User: The target is the alpha-soluble NSF attachment protein of Thelohanellus kitauei.

Target sequence: MDCWAETYVFIYYYSRYQSQSKDYALFRKARKFERAHNFEDAANAFIEAAEYAATQKMPYFKAVARYQQAAKCFLRLKDSRAIICFQKSIDAFLKDYRYKQAIERLFVYGYLCQREFPDGVNGKEFYKKAEELSLKYKKTHSCVITKFDESEYDGNYEKALDDHQKFFVIIREHKVVKYTQKSFCRNCVEAFHKLSDHIFDPTRMKIYKQQRDKQ

Starting nanobody, numbered sequentially along the chain: QVQLVESGGGLVQAGGSLRLSCAVSGRTSSVYAVGWFRQAPGKEREFVAGIYWSGGISYVADSAKGRFTISRDNAKNSVYLQMDSLKPEDTALYYCAASEDSLFGSLAEEEEYDYWGQGTQVTVSS

Backbone model:
């Protein structure tokens, strides 16, 4: 490691240390509550961390991540305050002009809301907003798969892995590298989440690993 | 509670190779995914490559496809980014990041990652 690189790292580290130290402390506090299954206190602590990140003008994805974690905790409680956390996450994307990410997340949040709060209207409202922004900003896609069919993946874990990877598409525009996931519609987001649940099932993962190791 | 230490950065001639390492320590059993991101001066941080901790599923950004490979060494709790055929435009500060859960499941999005390393500089001279 040369002297100039070491000096730059120390200067950068010192100037960022104070904000990042408190950010990590708030995150650890929230995780401690979560591990203790105290999901209400965990959610409130994640919100505190999100708001701290916003007041310190940290990168937008810090606040987004914390609001999503808070929403996860509220979902475990079947608590509709998750919806407010999703809304604040979208506000953070839009404030930073992250329209592609906002559209994707609106579809994801719509799916989660319909799954967890099927009698409410907020899932449809998130879908409607996602579709409005998609039209406004002329975003299009091709569906990776039109629906999840578990029978296509029973006994064929490698097919599940292959199809899962197809959801990650990075489109390089002429002068700017961009990331685009083919989950910009309701069908894609549902298929992606169901396929992810299938792949990351501990029993299926264990069986696949054992079968691979025998070969 | 999860700590990340990057190493392997440096100065290299165009066409050369580097291998970046990310040592993952602490509660490694809670790690869902590890990703590499980079930020060039004056540009936004961008995804380079990611790997799911279980199963070894990986994904590489189009700008690095065919040149970079991400891998995991289970015995060392380490993730490697092998960078071949390096170009001056690969010059950037490279960050390792780790995620503990997958509620939203995207390797390429910065908000999926809970822990970040301090970065290691890669400079590719022409």
């Amino acid at each position: 490691m040369d002297c100039w690189a070491e000096t730059y790292v120390f200067i950068y580290y010192y100037s960022r240390y104070q904000s990042q130290s408190k950010d990590y402390a708030l995150f650890r506090k929230a995780r401690k509550f979560e591990r203790a299954h105290n999901f209400e206190d965990a959610a409130n602590a994640f919100i505190e961390a999100a708001e701290y990140a916003a007041t310190q003008k940290m990168p937008y994805f810090k606040a987004v991540a914390r609001y999503q974690q808070a929403a996860k905790c509220f979902l475990r409680l079947k608590d509709s305050r998750a919806i407010i956390c999703f809304q604040k996450s979208i506000d953070a994307f839009l404030k930073d002009y992250r329209y592609k990410q906002a559209i994707e997340r609106l579809f994801v949040y719509g799916y989660l809301c319909q799954r967890e709060f099927p009698d409410g209207v907020n899932g449809k409202e998130f879908y409607k907003k996602a579709e409005e922004l998609s039209l406004k900003y002329k975003k299009t896609h091709s569906c990776v798969i039109t629906k999840f069919d578990e029978s296509e993946y029973d006994g064929n874990y490698e097919k599940a892995l292959d199809d899962h990877q197809k959801f990650f598409v990075i489109i390089r525009e002429h002068k700017v590298v961009k990331y685009t996931q083919k989950s910009f519609c309701r069908n894609c987001v549902e298929a992606f989440h169901k396929l992810s649940d299938h792949i990351f099932d501990p029993t299926r993962m264990k069986i696949y690993k054992q079968q691979r190791d025998k070969q | 509670q999860v700590q990340l230490v990057e190493s392997g950065g440096g100065l290299v001639q165009a066409g050369g190779s580097l291998r970046l390492s990310c040592a993952v320590s602490g509660r490694t059993s809670s790690v869902y995914a590890v990703g590499w991101f980079r930020q060039a001066p004056g540009k936004e941080r961008e995804f380079v490559a990611g790997i799911y901790w279980s199963g070894g599923i990986s994904y590489v950004a189009d700008s690095a496809k065919g040149r970079f490979t991400i891998s995991r060494d289970n015995a060392k709790n380490s993730v490697y980014l092998q960078m071949d055929s390096l170009k001056p435009e690969d010059t950037a500060l490279y960050y390792c990041a780790a995620s503990e859960d997958s509620l939203f499941g995207s390797l390429a999005e910065e908000e999926e990652y809970d822990y970040w390393g301090q970065g290691t500089q890669v400079t590719v001279s022409s």

All structures and outcomes here are computed predictions, not experimental measurements.

Predict the consequence of the binder substitutions Y52->F, G105->P and D114->Y for target engagement.

Model: Probably weaker engagement. In the starting binder, Y52 in CDR2 rests on target F200. In CDR3, G105 has no consistent partner, while D114 lies against target F27 and forms salt bridges with R31 and R66. The mutant cannot be placed reliably, so its contacts are unknown. Losing the charge or stiffening the loop with proline could each matter. The starting design remains the template, the best design so far, on which the next mutant is built.

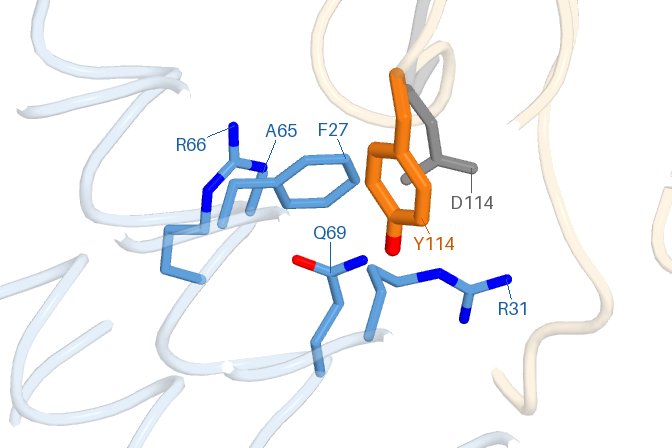
D114->Y is shown with target F27, R31, R66 and Q69, with the old side chain gray, the new one orange and target residues blue. Dashes in these pictures mark polar contacts in a single prediction; the text follows the consensus of the predictions, so the two can differ.

User: Can the mutant with G55->N and S106->F out-bind the template?

Model: Yes, it can, by a wide predicted margin. Binder S106 in CDR3 only grazes target F168, whereas F106 settles against target V108 and F192. In CDR2, N55 turns a glancing contact with target R212 into a backbone hydrogen bond. Burying a ring on a hydrophobic surface plausibly helps, though either substitution could contribute. Binder D101 loses its salt bridge to target R31, but this mutant becomes the template.

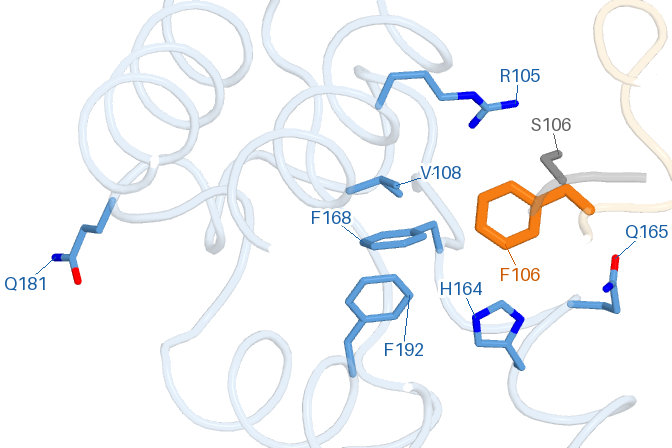
S106->F is shown with target V108, F168 and F192.

User: Would the mutant with L103->Y and F106->I outcompete the template for the target?

Model: No, it is predicted to lose. Binder position 103 in CDR3 leans on target K72 as either leucine or tyrosine. Binder I106 keeps target F192 but trades V108 for F168 and R172, and binder Q1 loses a hydrogen bond to target R35. A branched side chain may fill the site less well than a flat ring, although the tyrosine could also be responsible.

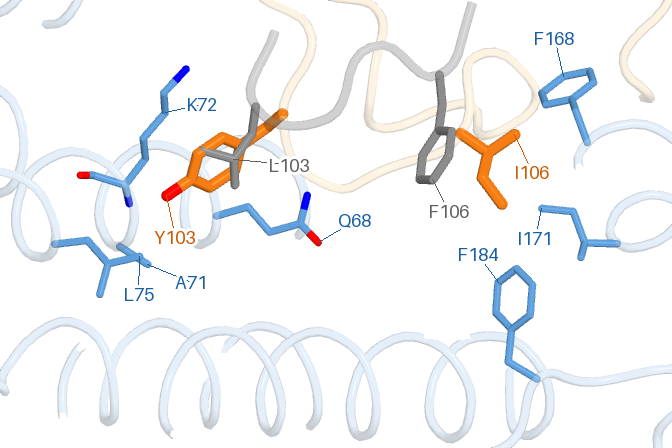
F106->I and L103->Y are shown with target K72, L75, F168 and F184.

User: Is binding preserved, improved, or reduced following L103->M and D114->Y?

Model: Greatly reduced, in the prediction. In the template, binder L103 touches target K72, and binder D114 meets target F27, pairs with R31 and R66, and hydrogen-bonds to Q69. No dependable arrangement emerges for the mutant. That also happens with the earlier D114->Y mutant, suggesting that this basic patch needs a carboxylate, though the substitution is not isolated.

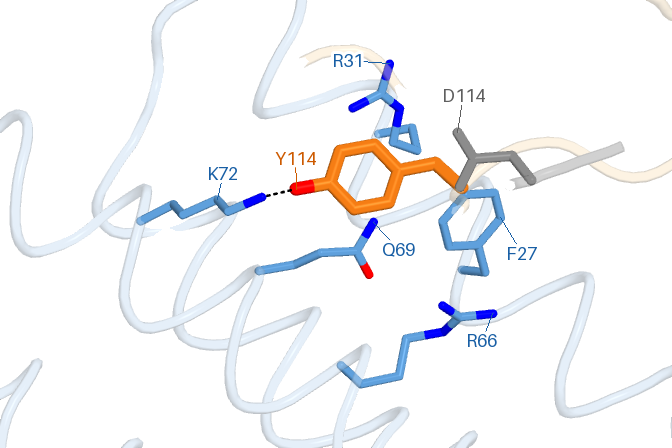
D114->Y is shown beside target F27, R31, R66, Q69 and K72.

User: Would E109->W hurt how this binder sticks to the target?

Model: No, it is expected to help, actually. Binder E109 in CDR3 forms a salt bridge with target R105 but sits near the like-charged E104. Tryptophan instead lies against target R105, V108 and F168, probably replacing repulsion with nonpolar packing. Among other changes, binder D101 regains its salt bridge to target R31, while binder Y115 leaves target F27. W109 joins the template.

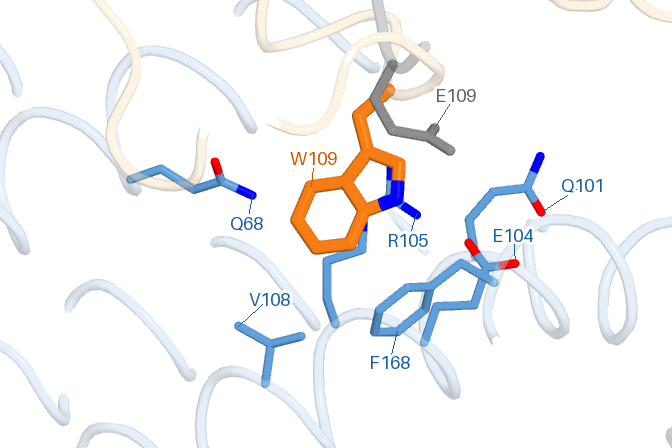
E109->W is shown with target E104, R105, V108 and F168.

User: What do S54->F and E111->I do to the strength of the complex?

Model: They weaken it sharply, as modelled. Binder S54 in CDR2 only brushes target R212, while F54 reaches target F200 and M205. In CDR3, I111 still touches target A65 and Q68, but gives up the glutamate's salt bridge to R105, hydrogen bond to Q68 and packing against F61 and V64. The binder also shifts. The lost polar pairing may outweigh the new hydrophobic contact, and the template stays.

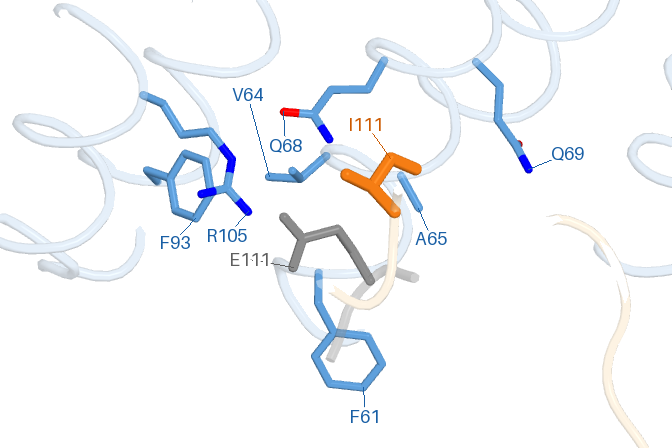
E111->I is shown with target F61, V64, A65, Q68 and R105.

User: Predict the consequence of S102->G and W109->E for target engagement.

Model: Probably much weaker engagement. Binder S102 in CDR3 makes a backbone hydrogen bond to target K72, and binder W109 covers target R105, V108 and F168. The mutant has no trustworthy placement. Restoring glutamate undoes an earlier gain, but previous templates dock with E109, so glycine may add to the damage by loosening the loop.

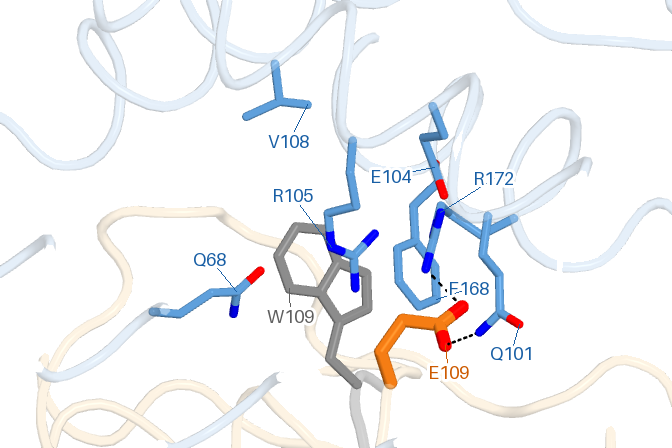
W109->E is shown with target E104, R105, V108 and F168.

User: Can the mutant with Y52->S, S102->F and G105->D out-bind the template?

Model: No, it is predicted to fall far short. Binder Y52 skims target L161 and Q165, whereas S52 finds no lasting partner. Binder F102 only grazes target K72, without the backbone hydrogen bond. Binder D105 meets target F200 in place of glycine's backbone bond to Q165. The binder moves, and its E111 loses the hydrogen bond to target Q68. Larger residues at 102 and 105 may distort CDR3, but the effects cannot be separated.

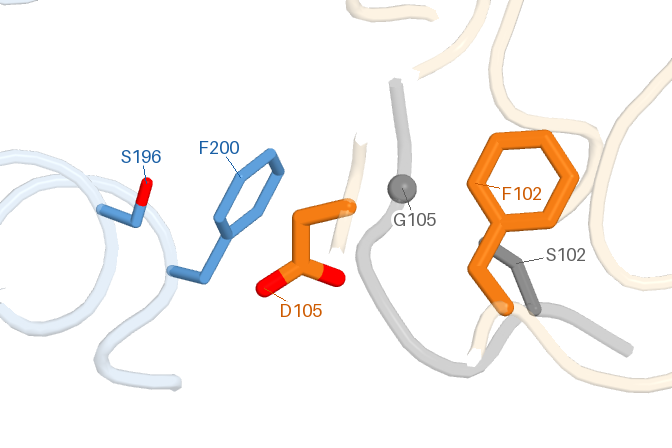
G105->D and S102->F are shown with target S196 and F200.

User: Would the mutant with N55->S, Y59->V and A108->L outcompete the template?

Model: Yes, the predictions suggest it would. Binder A108 in CDR3 has no stable contact, while L108 reaches target F168 and I170. In CDR2, V59 also meets target F168, where tyrosine lay against D162 and Q165. Binder S55 rests on target F200, where asparagine only brushed Y208. The binder repositions, bringing its framework F47 onto target F168 too. Better coverage of this hydrophobic patch is a likely explanation, and all three substitutions enter the template.

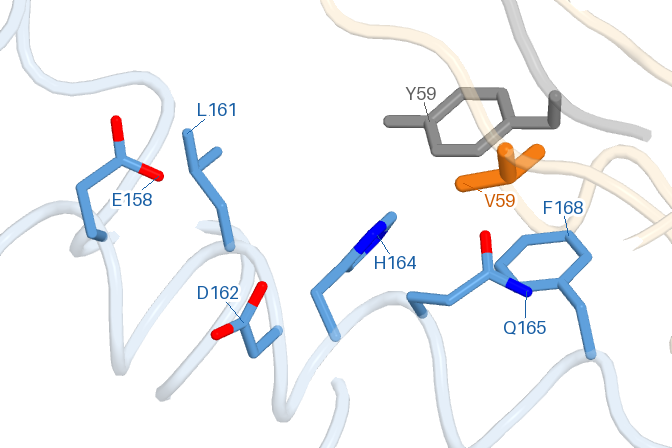
Y59->V is shown with target D162, Q165 and F168.

User: Is binding preserved, improved, or reduced following L108->M?

Model: Reduced, by prediction. Methionine leaves target F168 and I170 for Q165 and K166, with a backbone hydrogen bond to Q165. The binder shifts, and its F47 and Y52 lose target F168 and H164, respectively. Since this is a lone substitution, it suggests that branched leucine fits the patch better than a longer, flexible chain. The template keeps L108.

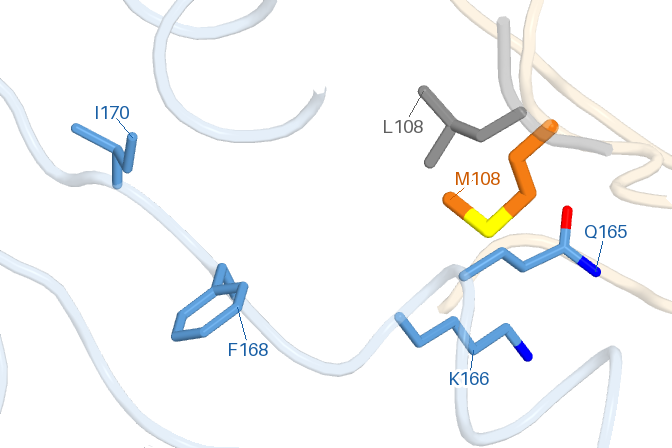
L108->M is shown with target Q165, K166, F168 and I170.

User: Would V59->H and E111->Y hurt how this binder sticks?

Model: Yes, they are predicted to hurt badly. Binder H59 keeps target F168 and adds a hydrogen bond to Q165. Binder Y111 spreads beyond target V64 and A65 to Y60, F61 and F93, among others, but cannot form the salt bridge to R105. As the binder moves, its framework F47, V60 and D62 lose their contacts with target F168, Q165 and V169. The added packing apparently fails to offset these losses.

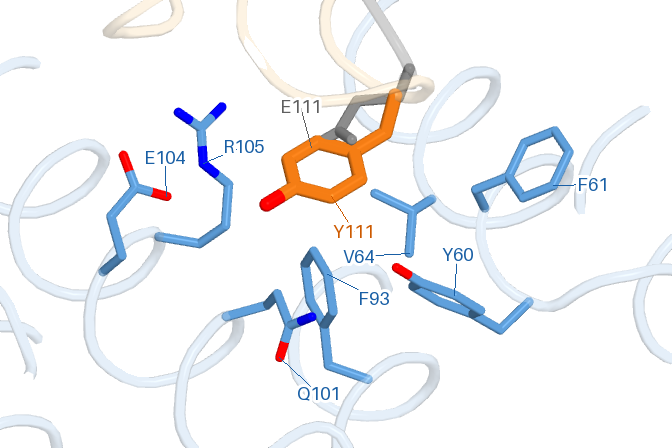
E111->Y is shown with target Y60, F61, F93 and R105.

User: What do E100->W, D101->R and E111->Q do to the strength of the complex?

Model: They are expected to weaken it severely. These CDR3 acids all form salt bridges in the template: E100 with target R31 and R35, D101 with target R31 and K72, and E111 with target R105. The mutant yields no reliable complex to inspect. Removing the acids and placing an arginine by a basic surface probably spoils the charge match.

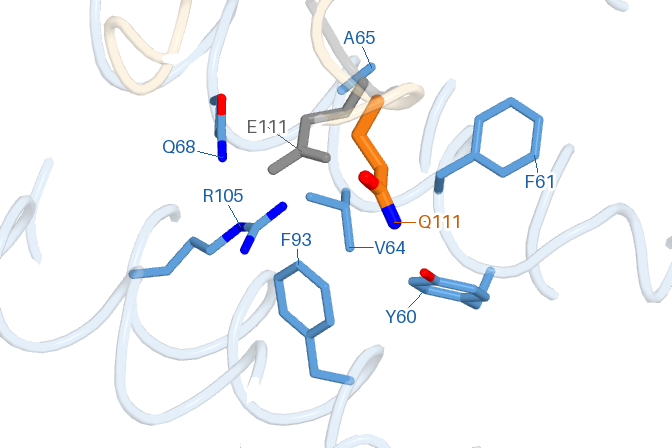
E111->Q, laid onto the template's pose, is shown with target V64, A65, Q68 and R105.

User: Predict the consequence of F106->W, E111->V and Y115->V for target engagement.

Model: Probably far weaker engagement. In the template, binder F106 nests among target F167, F168, F184 and F192, binder E111 pairs with target R105, and Y115 in CDR3 rests on target Y24 and F27. Where the mutant sits is uncertain. Tryptophan might crowd its site, while the valines remove a charge and an aromatic surface.

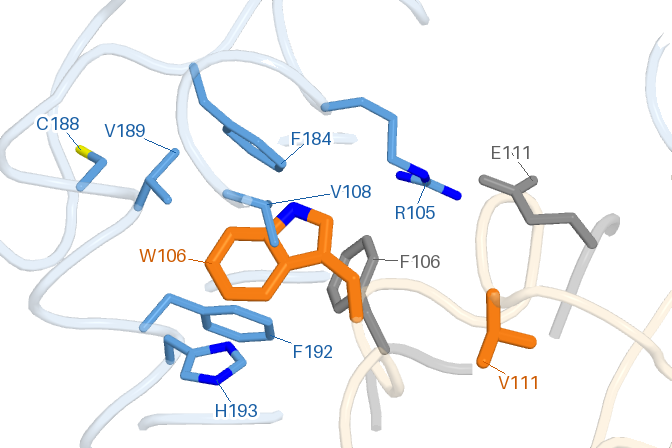
F106->W and E111->V are shown with target R105, V108, F184 and F192.

User: Can the mutant with Y52->Q, L103->F and F106->Y out-bind the template?

Model: No, its predicted binding falls far short. Binder Q52 keeps target F200 but loses H164. Binder F103 retains target K72 and L112 and gains L75, but leaves Q68, F86 and Y109. Binder Y106 hydrogen-bonds to target H193 while giving up F167 and F168. The salt bridge from binder D101 to target R31 also disappears. The new hydrogen bond may be poor compensation for disturbed packing, though no single substitution can be blamed.

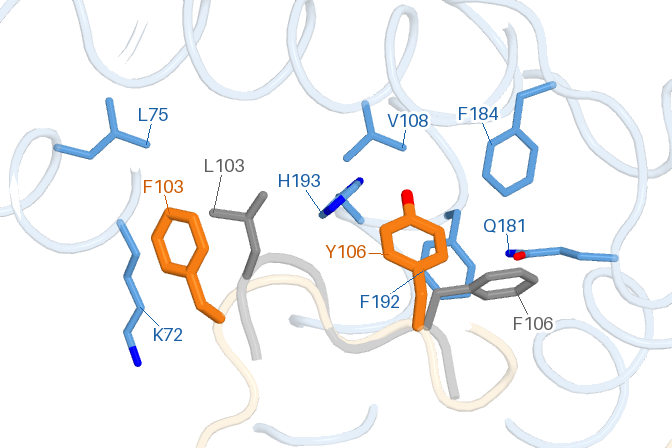
F106->Y and L103->F are shown with target K72, L75, F184, F192 and H193.

User: Which design is best overall, and what does this target want from a binder?

Model: The best carries G55->S, Y59->V, S106->F, A108->L and E109->W. Its interface is modelled with confidence, and its predicted binding is far better than the start's.

Final sequence: QVQLVESGGGLVQAGGSLRLSCAVSGRTSSVYAVGWFRQAPGKEREFVAGIYWSSGISVVADSAKGRFTISRDNAKNSVYLQMDSLKPEDTALYYCAASEDSLFGFLLWEEEYDYWGQGTQVTVSS

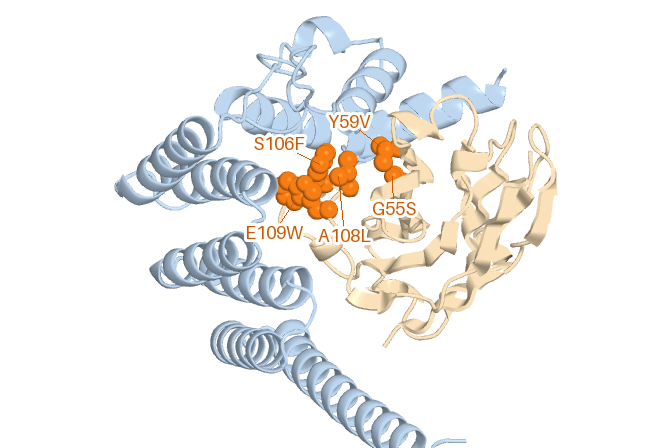
The final complex is shown with the target pale blue, the binder pale orange and the side chains that differ from the start as orange spheres.

The predictions favor a CDR3 with a hydrophobic center and acidic flanks. Binder L103 lies by target F86, Y109 and L112, and binder F104 and F106 occupy the aromatic surface around target F184 and F192. Binder L108 covers target F168 and I170, with binder F47, V59 and L107 also gathering on that phenylalanine. The clearest evidence, from lone substitutions, favors tryptophan over glutamate at 109 and leucine over methionine at 108.

On the flanks, the predictions favor keeping binder E100, D101 and D114 opposite the basic patch of target R31, R35 and K72, binder E111 opposite target R105, and an aromatic at 115 against target Y24 and F27. Every mutant that replaces binder E111 or D114 fares worse, as do those that alter S102, L103, G105 or F106, although each carries other substitutions. The predictions therefore argue against trading salt bridges for bulk or reshaping the small residues of the loop.